# Recognizing a strand edge on NhaX

A protein strand edge poses a double problem: its backbone needs hydrogen-bond partners, while the surrounding side chains need neighbours of suitable shape and polarity. Here a 79-residue minibinder faces such a site on the stress response protein NhaX from Paenibacillus. All structures and effects on binding are a computational model's presumably reasonable guesses, and none has been measured.

Target sequence: MFCRKALLAYDGTDGANLALDKTIELCKLNAGMQVVVLHVNQPEPVAGEAYLVPSVDLLAELDTLAKRTLEQAEIRVAPYAAFTGEIVTDGSPAGAIVSCAEHHECDLIIIGNRGLSGLQKLFLGSVSKQVVQDAPVPVLVVKQ

Starting binder: MSLSIAILPYPNDDGQSIGFYFRDDDDDDYIFFVFPLPRRLTDEEIERLYRYFSDYDSDSDRVILLLIEEFFRFFRRLQ

Structure prediction before any mutation:
């Protein structure tokens, strides 16, 4: 089995759902495939501020959202593959993706990307570009 | 869908990767699949890789899984 365990970076966006759809199609073609779904749970820095320390209430809301996002992915994946959900709250998003794939011994990383029609120079977002550059395993980028 | 193949300077400065681009005939939406290599390929190895994948049918979602399998098979022969 040549694609035994895949990491899917997933945040519930439309682009991430396209990547999830493709992951499920791979699972249907490859019986016994395992999927690790990673949600990177980091607040985005506000422009003009170096770093805003999240409140306890904000951190709790982000955790609730991350868990709900992983539950939605689990509902869709579990009929076709063994599912593991991960939430990571520190490090860069690309670093978290690569590290999580290494930790779980994944042999494939699947990520979505946002393409803007008329902005062809943005084929890869900054996270997906960094993952492609750093990953020691194949990376499948699914674009809308 | 059409398939294009590119050699990429990833990972790191000394590495190489093979990029497979599956592009929809009607727009710029595509699947980009990148395989990191354990070493740089020679020009002859690159030509063999291109010939090996030149006949791939890109019209089905199955092609991605088959491409992964065929790449690992090709890669083992490079070892």
């Amino acid at each position: 089995m040549f694609c035994r365990k895949a990491l899917l970076a997933y945040d519930g966006t439309d682009g991430a759902n396209l990547a999830l759809d493709k992951t499920i199609e791979l699972c249907k073609l490859n019986a016994g495939m395992q999927v690790v779904v990673l949600h990177v749970n980091q607040p985005e820095p506000v422009a003009g501020e170096a770093y805003l320390v999240p409140s306890v209430d904000l951190l709790a809301e982000l955790d609730t959202l991350a868990k709900r996002t992983l539950e939605q992915a689990e509902i869709r994946v579990a009929p076709y593959a063994a599912f593991t959900g991960e939430i990571v709250t520190d490090g860069s998003p690309a670093g978290a993706i690569v590290s999580c794939a290494e930790h779980h011994e994944c042999d494939l990383i699947i990520i979505g990307n946002r393409g803007l029609s008329g902005l062809q120079k943005l084929f890869l977002g900054s996270v997906s570009k960094q993952v492609v550059q750093d990953a020691p395993v194949p990376v499948l980028v699914v674009k809308q | 869908m059409s398939l294009s193949i590119a050699i990429l300077p990833y990972p790191n400065d000394d590495g190489q990767s093979i990029g497979f681009y599956f592009r929809d005939d009607d727009d710029d939406d595509y699947i980009f699949f990148v395989f990191p290599l354990p070493r740089r390929l020679t020009d002859e190895e690159i030509e063999r890789l291109y010939r090996y994948f030149s006949d791939y049918d890109s019209d089905s979602d199955r092609v991605i899984l088959l491409l992964i399998e065929e790449f690992f098979r090709f890669f083992r022969r490079l070892q």

The binder's third strand pairs with the target backbone at V139, V141 and K143, while its second helix lies against target F2, K22, L26 and L29. Each variant mutates the template, the best binder so far, and is compared with it.

## Variant 1

P11→M, D28→S, F33→G and I64→P together are predicted to diminish binding. The template's F33 rests against target L108 and P138 through L140, and its I64 against target L26; the loop positions 11 and 28 make little or no contact. No reliable pose emerges, perhaps because glycine removes strand packing and proline disturbs the helix.

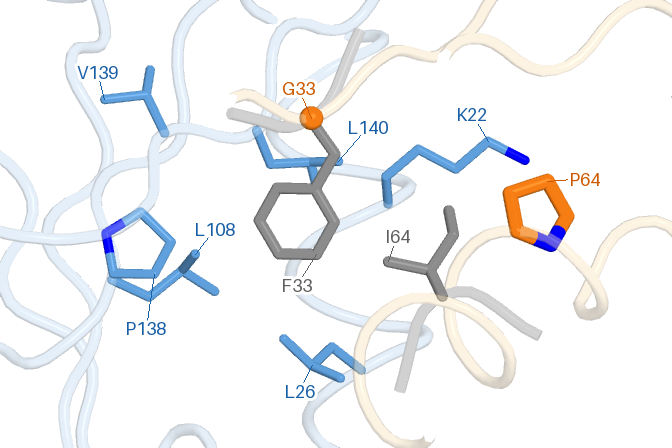
F33→G and I64→P near target L26, L108 and L140, with old side chains gray, new ones orange and target residues blue. Dashes in these pictures mark polar contacts in a single prediction; the discussion ignores those that don't recur across predictions.

## Variant 2

With V34→A and E69→A, predicted binding is essentially unchanged, and the template stays. Binder A34 keeps both the packing on target V132 and the backbone hydrogen bond to target V139, while binder A69 still meets target F2. Neither larger side chain appears essential.

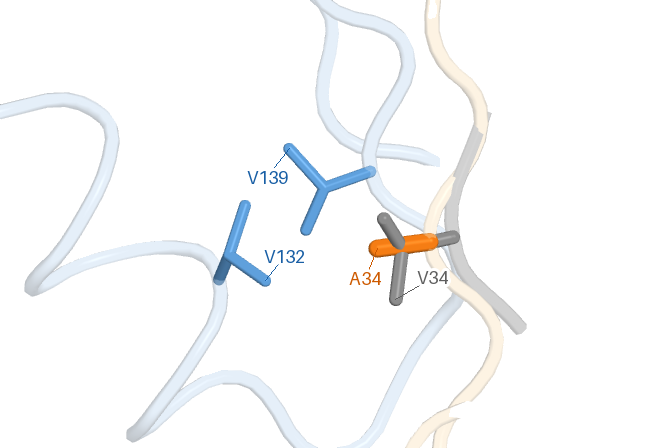
V34→A beside target V132 and V139.

## Variant 3

Predicted binding is reduced by F33→Y with D61→P, and the binder cannot be placed confidently. Tyrosine brings a hydroxyl to a nonpolar patch, while proline removes the helix's salt bridge to target K22. Either could be responsible.

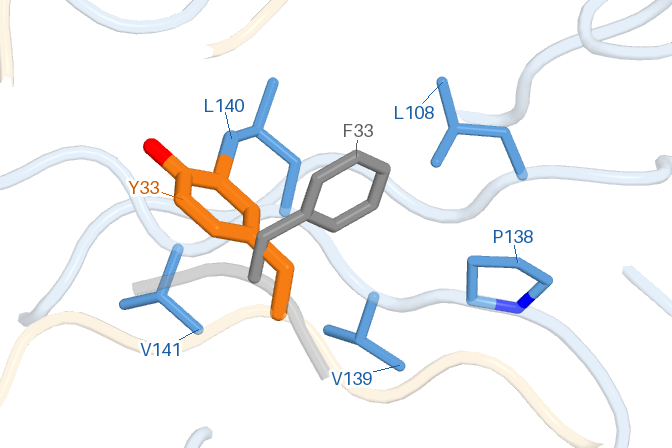
F33→Y near target L108, P138 and L140.

## Variant 4

Combining Y10→E, Y30→H, F33→Y and L65→M is predicted to diminish binding. In the template, Y10 leans on target V132 and Q133, Y30 on target K143, and L65 on target L26, L29 and N30. With loop, strand and helix all altered and the new pose uncertain, no single cause stands out.

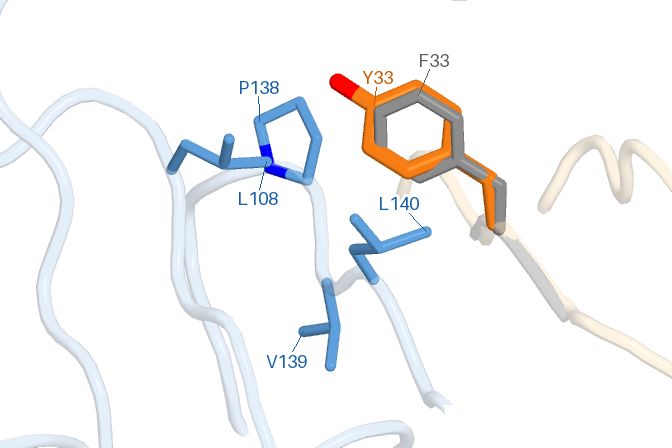
F33→Y with target L108 and P138 through L140.

## Variant 5

N12→L, D29→Y, P36→V and E69→D reduce predicted binding. Binder N12 has no steady partner, but D29 touches target Q144, P36 fits against target P136 through P138, and E69 reaches target F2. Losing proline's rigidity may matter, though the variant offers no dependable pose to check.

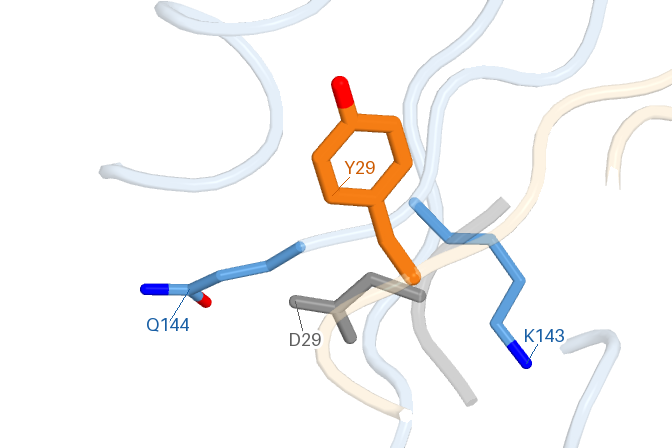
D29→Y near target K143 and Q144, with the variant laid onto the template's pose.

## Variant 6

The pair F32→M and F33→Y is predicted to diminish binding. Binder F32 covers target L124 and hydrogen-bonds through its backbone to target V141; the new contacts are unresolved. Tyrosine at 33 is a recurring suspect, though it has not appeared alone.

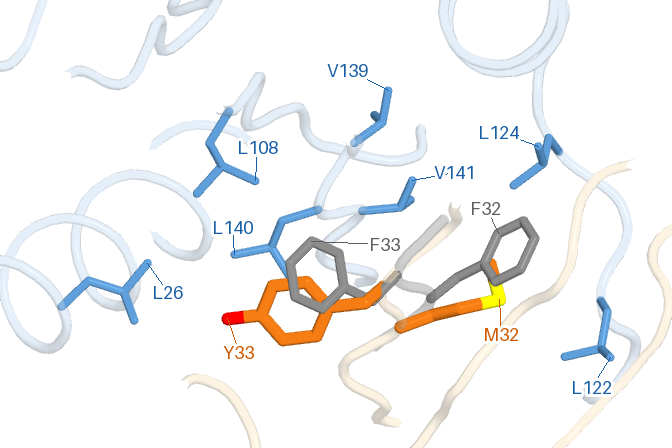
F32→M and F33→Y among target L108, L124, L140 and V141.

## Variant 7

Y30→E is predicted to boost binding and is carried forward in a new template. Like tyrosine, glutamate at this strand position lies against target K143 and hydrogen-bonds to its backbone. Its carboxylate adds a salt bridge to that lysine, the likely source of the gain.

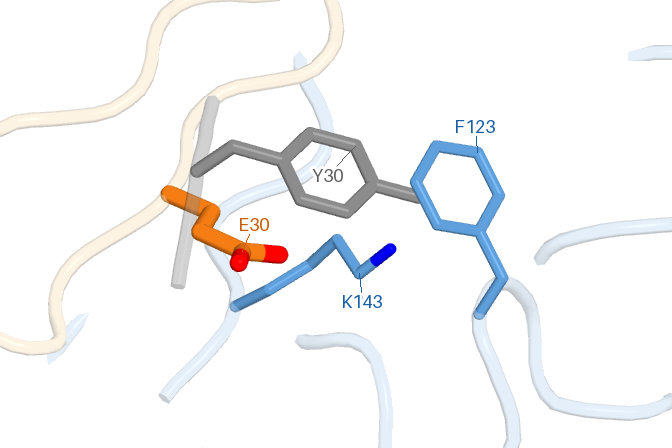
Y30→E with target F123 and K143.

## Variant 8

Predicted binding is reduced when L65→D joins E69→D, and no trustworthy pose remains. In this template E69 lacks a steady contact, whereas L65 nestles against target L26 and L29. Placing aspartate against leucines probably costs hydration without offering a compensating partner.

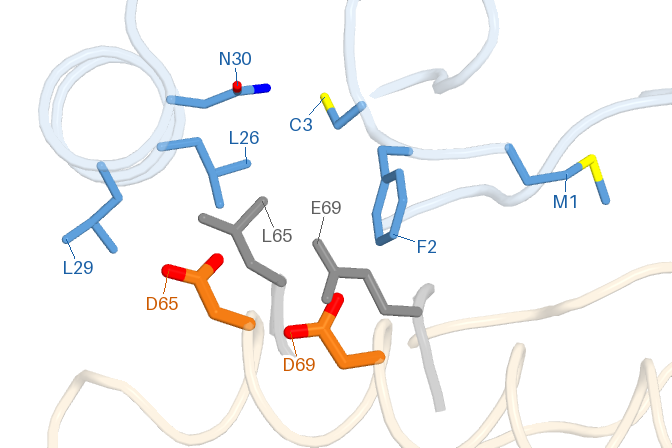
L65→D and E69→D near target F2, L26 and L29.

## Variant 9

I31→K alone is predicted to diminish binding sharply. The strand's isoleucine sits against target K22 and L140, while the lysine variant has no convincing placement. A positive charge beside another lysine and a leucine plausibly suffers both repulsion and loss of water.

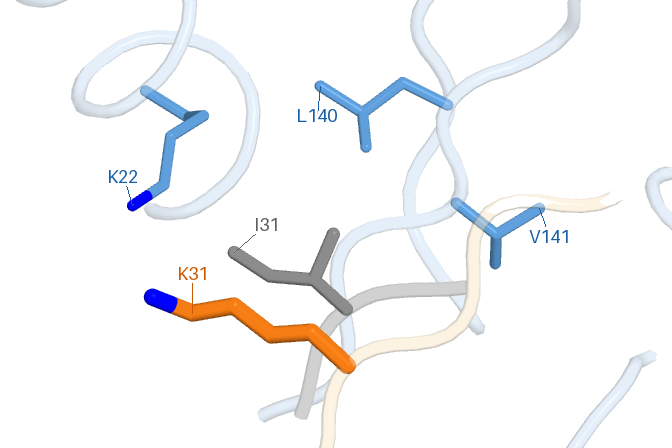
I31→K beside target K22, L140 and V141.

## Variant 10

With F33→W and F35→M, predicted binding is greatly reduced. Both template phenylalanines touch target P138, and the variant's pose is uncertain. Tryptophan may overcrowd position 33, although losing the ring at 35 could also contribute.

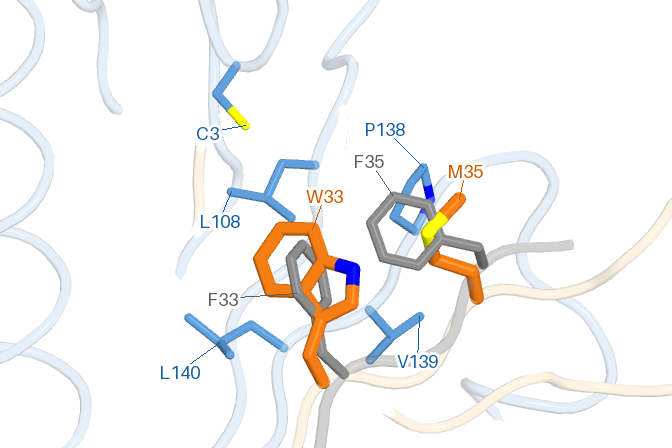
F33→W and F35→M near target L108, P138 and L140.

## Variant 11

L8→E with F33→L is predicted to boost binding strongly, and both enter the template. Position 8, on the first strand, has no steady target contact before or after. Binder L33 retains only target L140 among phenylalanine's partners, yet the helix gains packing: D61 on target K22 and L26, and I68 on target C3. Meanwhile Y10 loses target Q133, and P36 loses target P138.

A medium-sized aliphatic residue may let the helix settle while preserving packing that glycine cannot supply. An indirect contribution from L8→E remains possible.

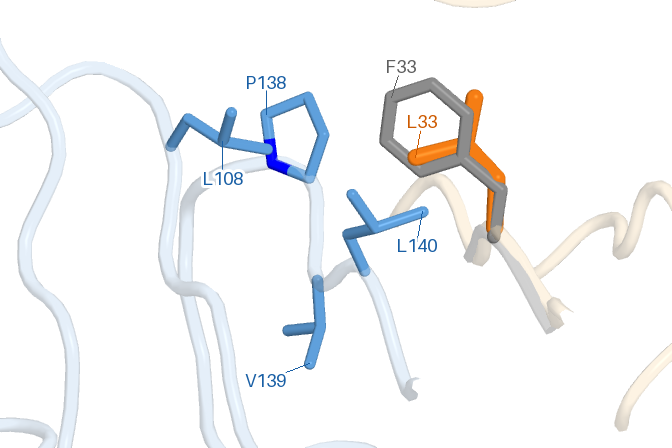
F33→L near target L108, P138 and L140.

## Variant 12

Y21→R and I64→L together reduce predicted binding. On the second strand, position 21 switches from target L122 to F123. In the helix, position 64 keeps target L140 but trades target L26 for K22, and D61 also loses target L26. Poorer coverage of that leucine may explain the decline.

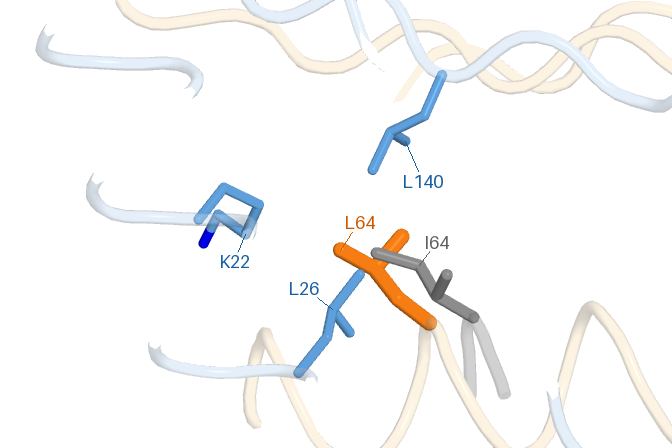
I64→L among target K22, L26 and L140.

## Variant 13

R62→Q is predicted to diminish binding. Both side chains reach from the helix to target L29, so the contacts do not explain the result.

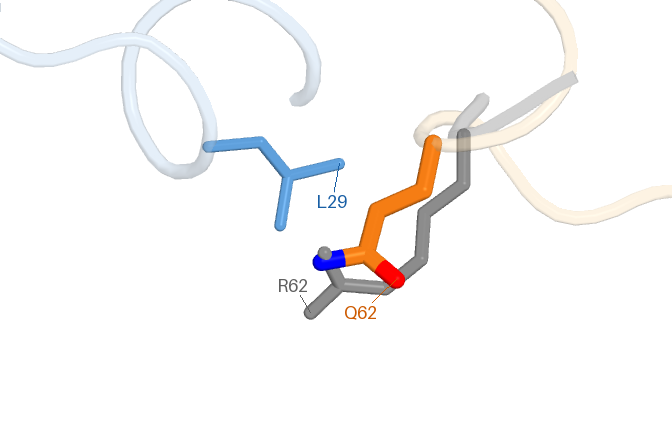
R62→Q beside target L29.

## Variant 14

Predicted binding is much reduced by Y21→H, V34→T, P36→V and R62→A. Binder T34 and A62 keep their predecessors' partners, but H21 loses target L122, and V36 leaves target P136 and V137, only grazing target V132. Helix contacts with target F2, L26 and N30 also thin out, suggesting a broader shift in fit.

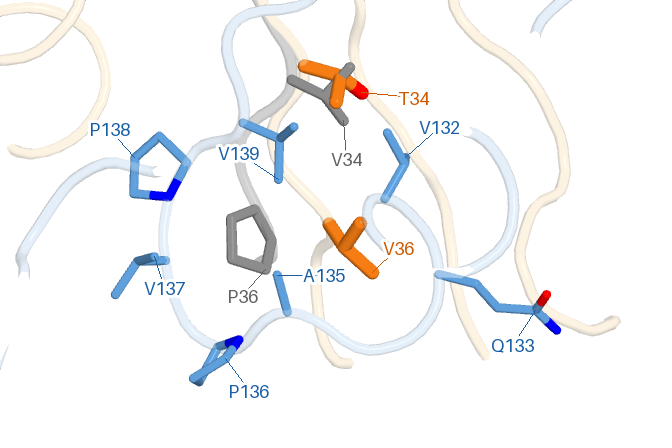
V34→T and P36→V near target V132, P136, V137 and V139.

## Variant 15

D59→Y, L65→Y, I68→P and F71→Q are predicted to diminish binding severely. The loop's Y59 gains a hydrogen bond to target K22, but binder D61 loses its salt bridge there. Position 65 gives up target C3, L26, L29 and N30, and position 71 now scarcely reaches target P138. Proline at 68 may also distort the helix.

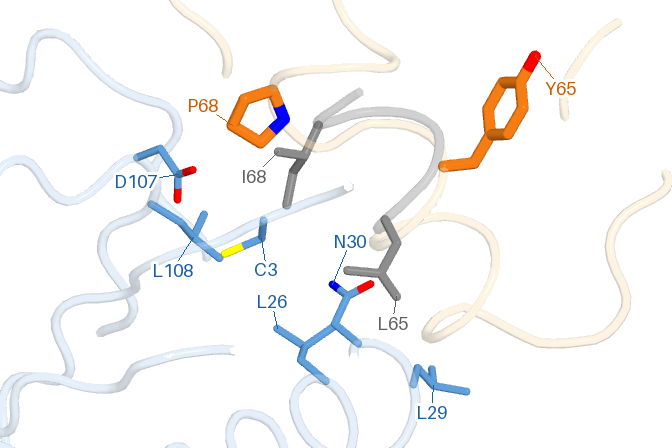
I68→P and L65→Y near target C3, L26, L29 and L108.

## Variant 16

On its own, L65→M reduces predicted binding. Methionine keeps target C3, L26 and N30 but misses target L29, and binder D61 loses its packing against target K22. Branched leucine seems to fill this surface better than a flexible, unbranched chain.

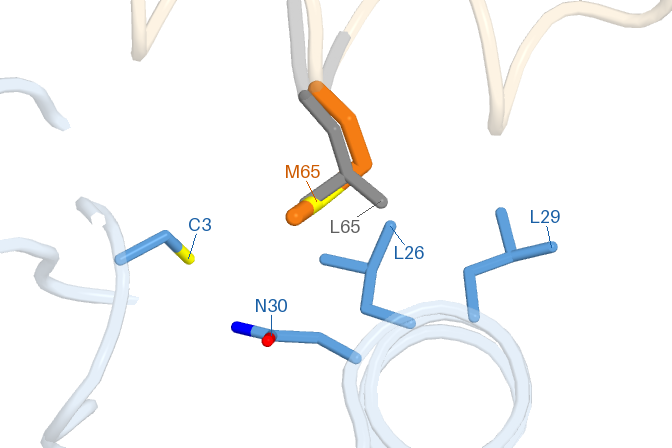
L65→M among target C3, L26, L29 and N30.

## Variant 17

With V34→A, Y50→R, D61→A and F72→R, predicted binding is improved, and all four join the template. Binder A34 preserves valine's contacts, position 50 in the first helix has no steady partner, and R72 merely brushes target F2, where phenylalanine covered target F2, D107 and P138.

Alanine at 61 gives up the salt bridge to target K22 but removes a negative charge near target E25, against which it now rests. Binder S60 hydrogen-bonds to target K22 instead, F32 gains target V132, and P36 regains target P138, although E30 loses its salt bridge. Relief of repulsion is plausible, but no mutation can take sole credit.

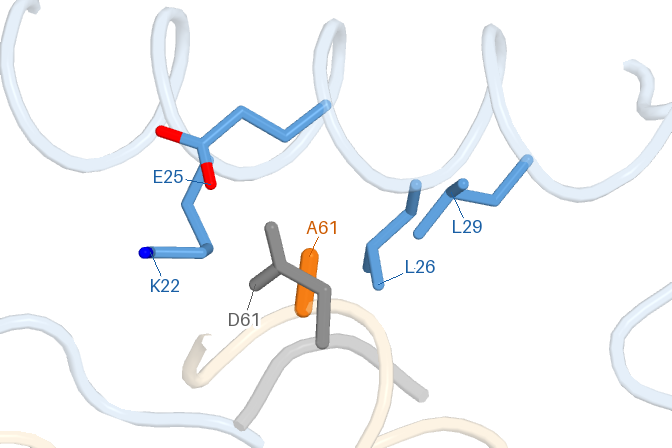
D61→A near target K22, E25, L26 and L29.

## Variant 18

I31→V is predicted to diminish binding greatly. The shorter side chain touches target L140 rather than K22. Elsewhere, F32 loses target V132, I64 loses target K22, and L65 exchanges target C3 for N30. One missing methylene apparently alters how both strand and helix sit.

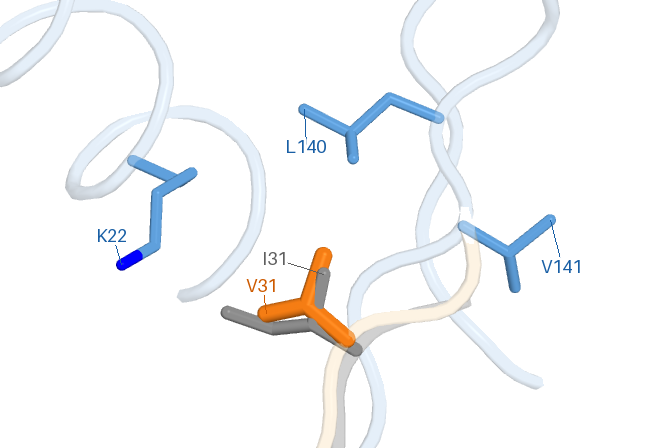
I31→V beside target K22, L140 and V141.

## What the site asks of a binder

The best design is variant 17, with predicted binding greatly improved over the start and a confidently modelled interface. It carries L8→E, Y30→E, F33→L, V34→A, Y50→R, D61→A and F72→R.

Final binder: MSLSIAIEPYPNDDGQSIGFYFRDDDDDDEIFLAFPLPRRLTDEEIERLRRYFSDYDSDSARVILLLIEEFRRFFRRLQ

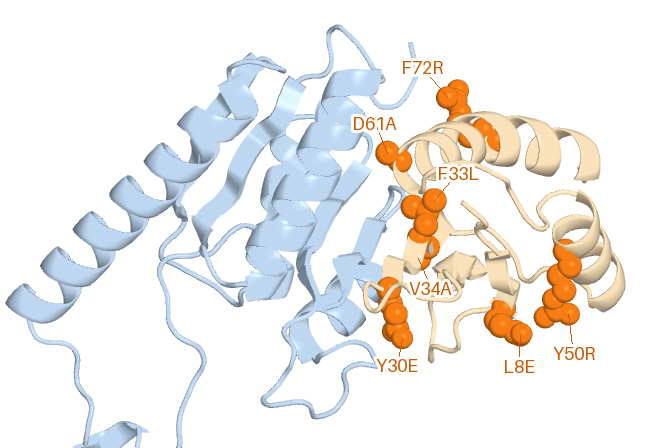
The final complex, with the target pale blue, the binder pale orange and side chains that differ from the start as orange spheres.

The predictions favor a strand whose positions 30, 32 and 34 pair with the backbone of target K143, V141 and V139. Glutamate suits 30, though its salt bridge does not persist, and alanine suffices at 34. Position 31 prefers isoleucine to valine or lysine. Leucine appears best at 33, and F32, F35 and P36 supply further nonpolar packing, although the evidence at these positions comes from combined mutations.

On the binder's helix, the predictions favor aliphatic I64, L65 and I68 over the patch formed by target C3, L26, L29 and L108, arginine over glutamine at 62, and possibly a small neutral residue at 61. They argue against charge at 31 or 65 and methionine at 65, and more tentatively against glycine or large aromatics at 33 and proline within the helix.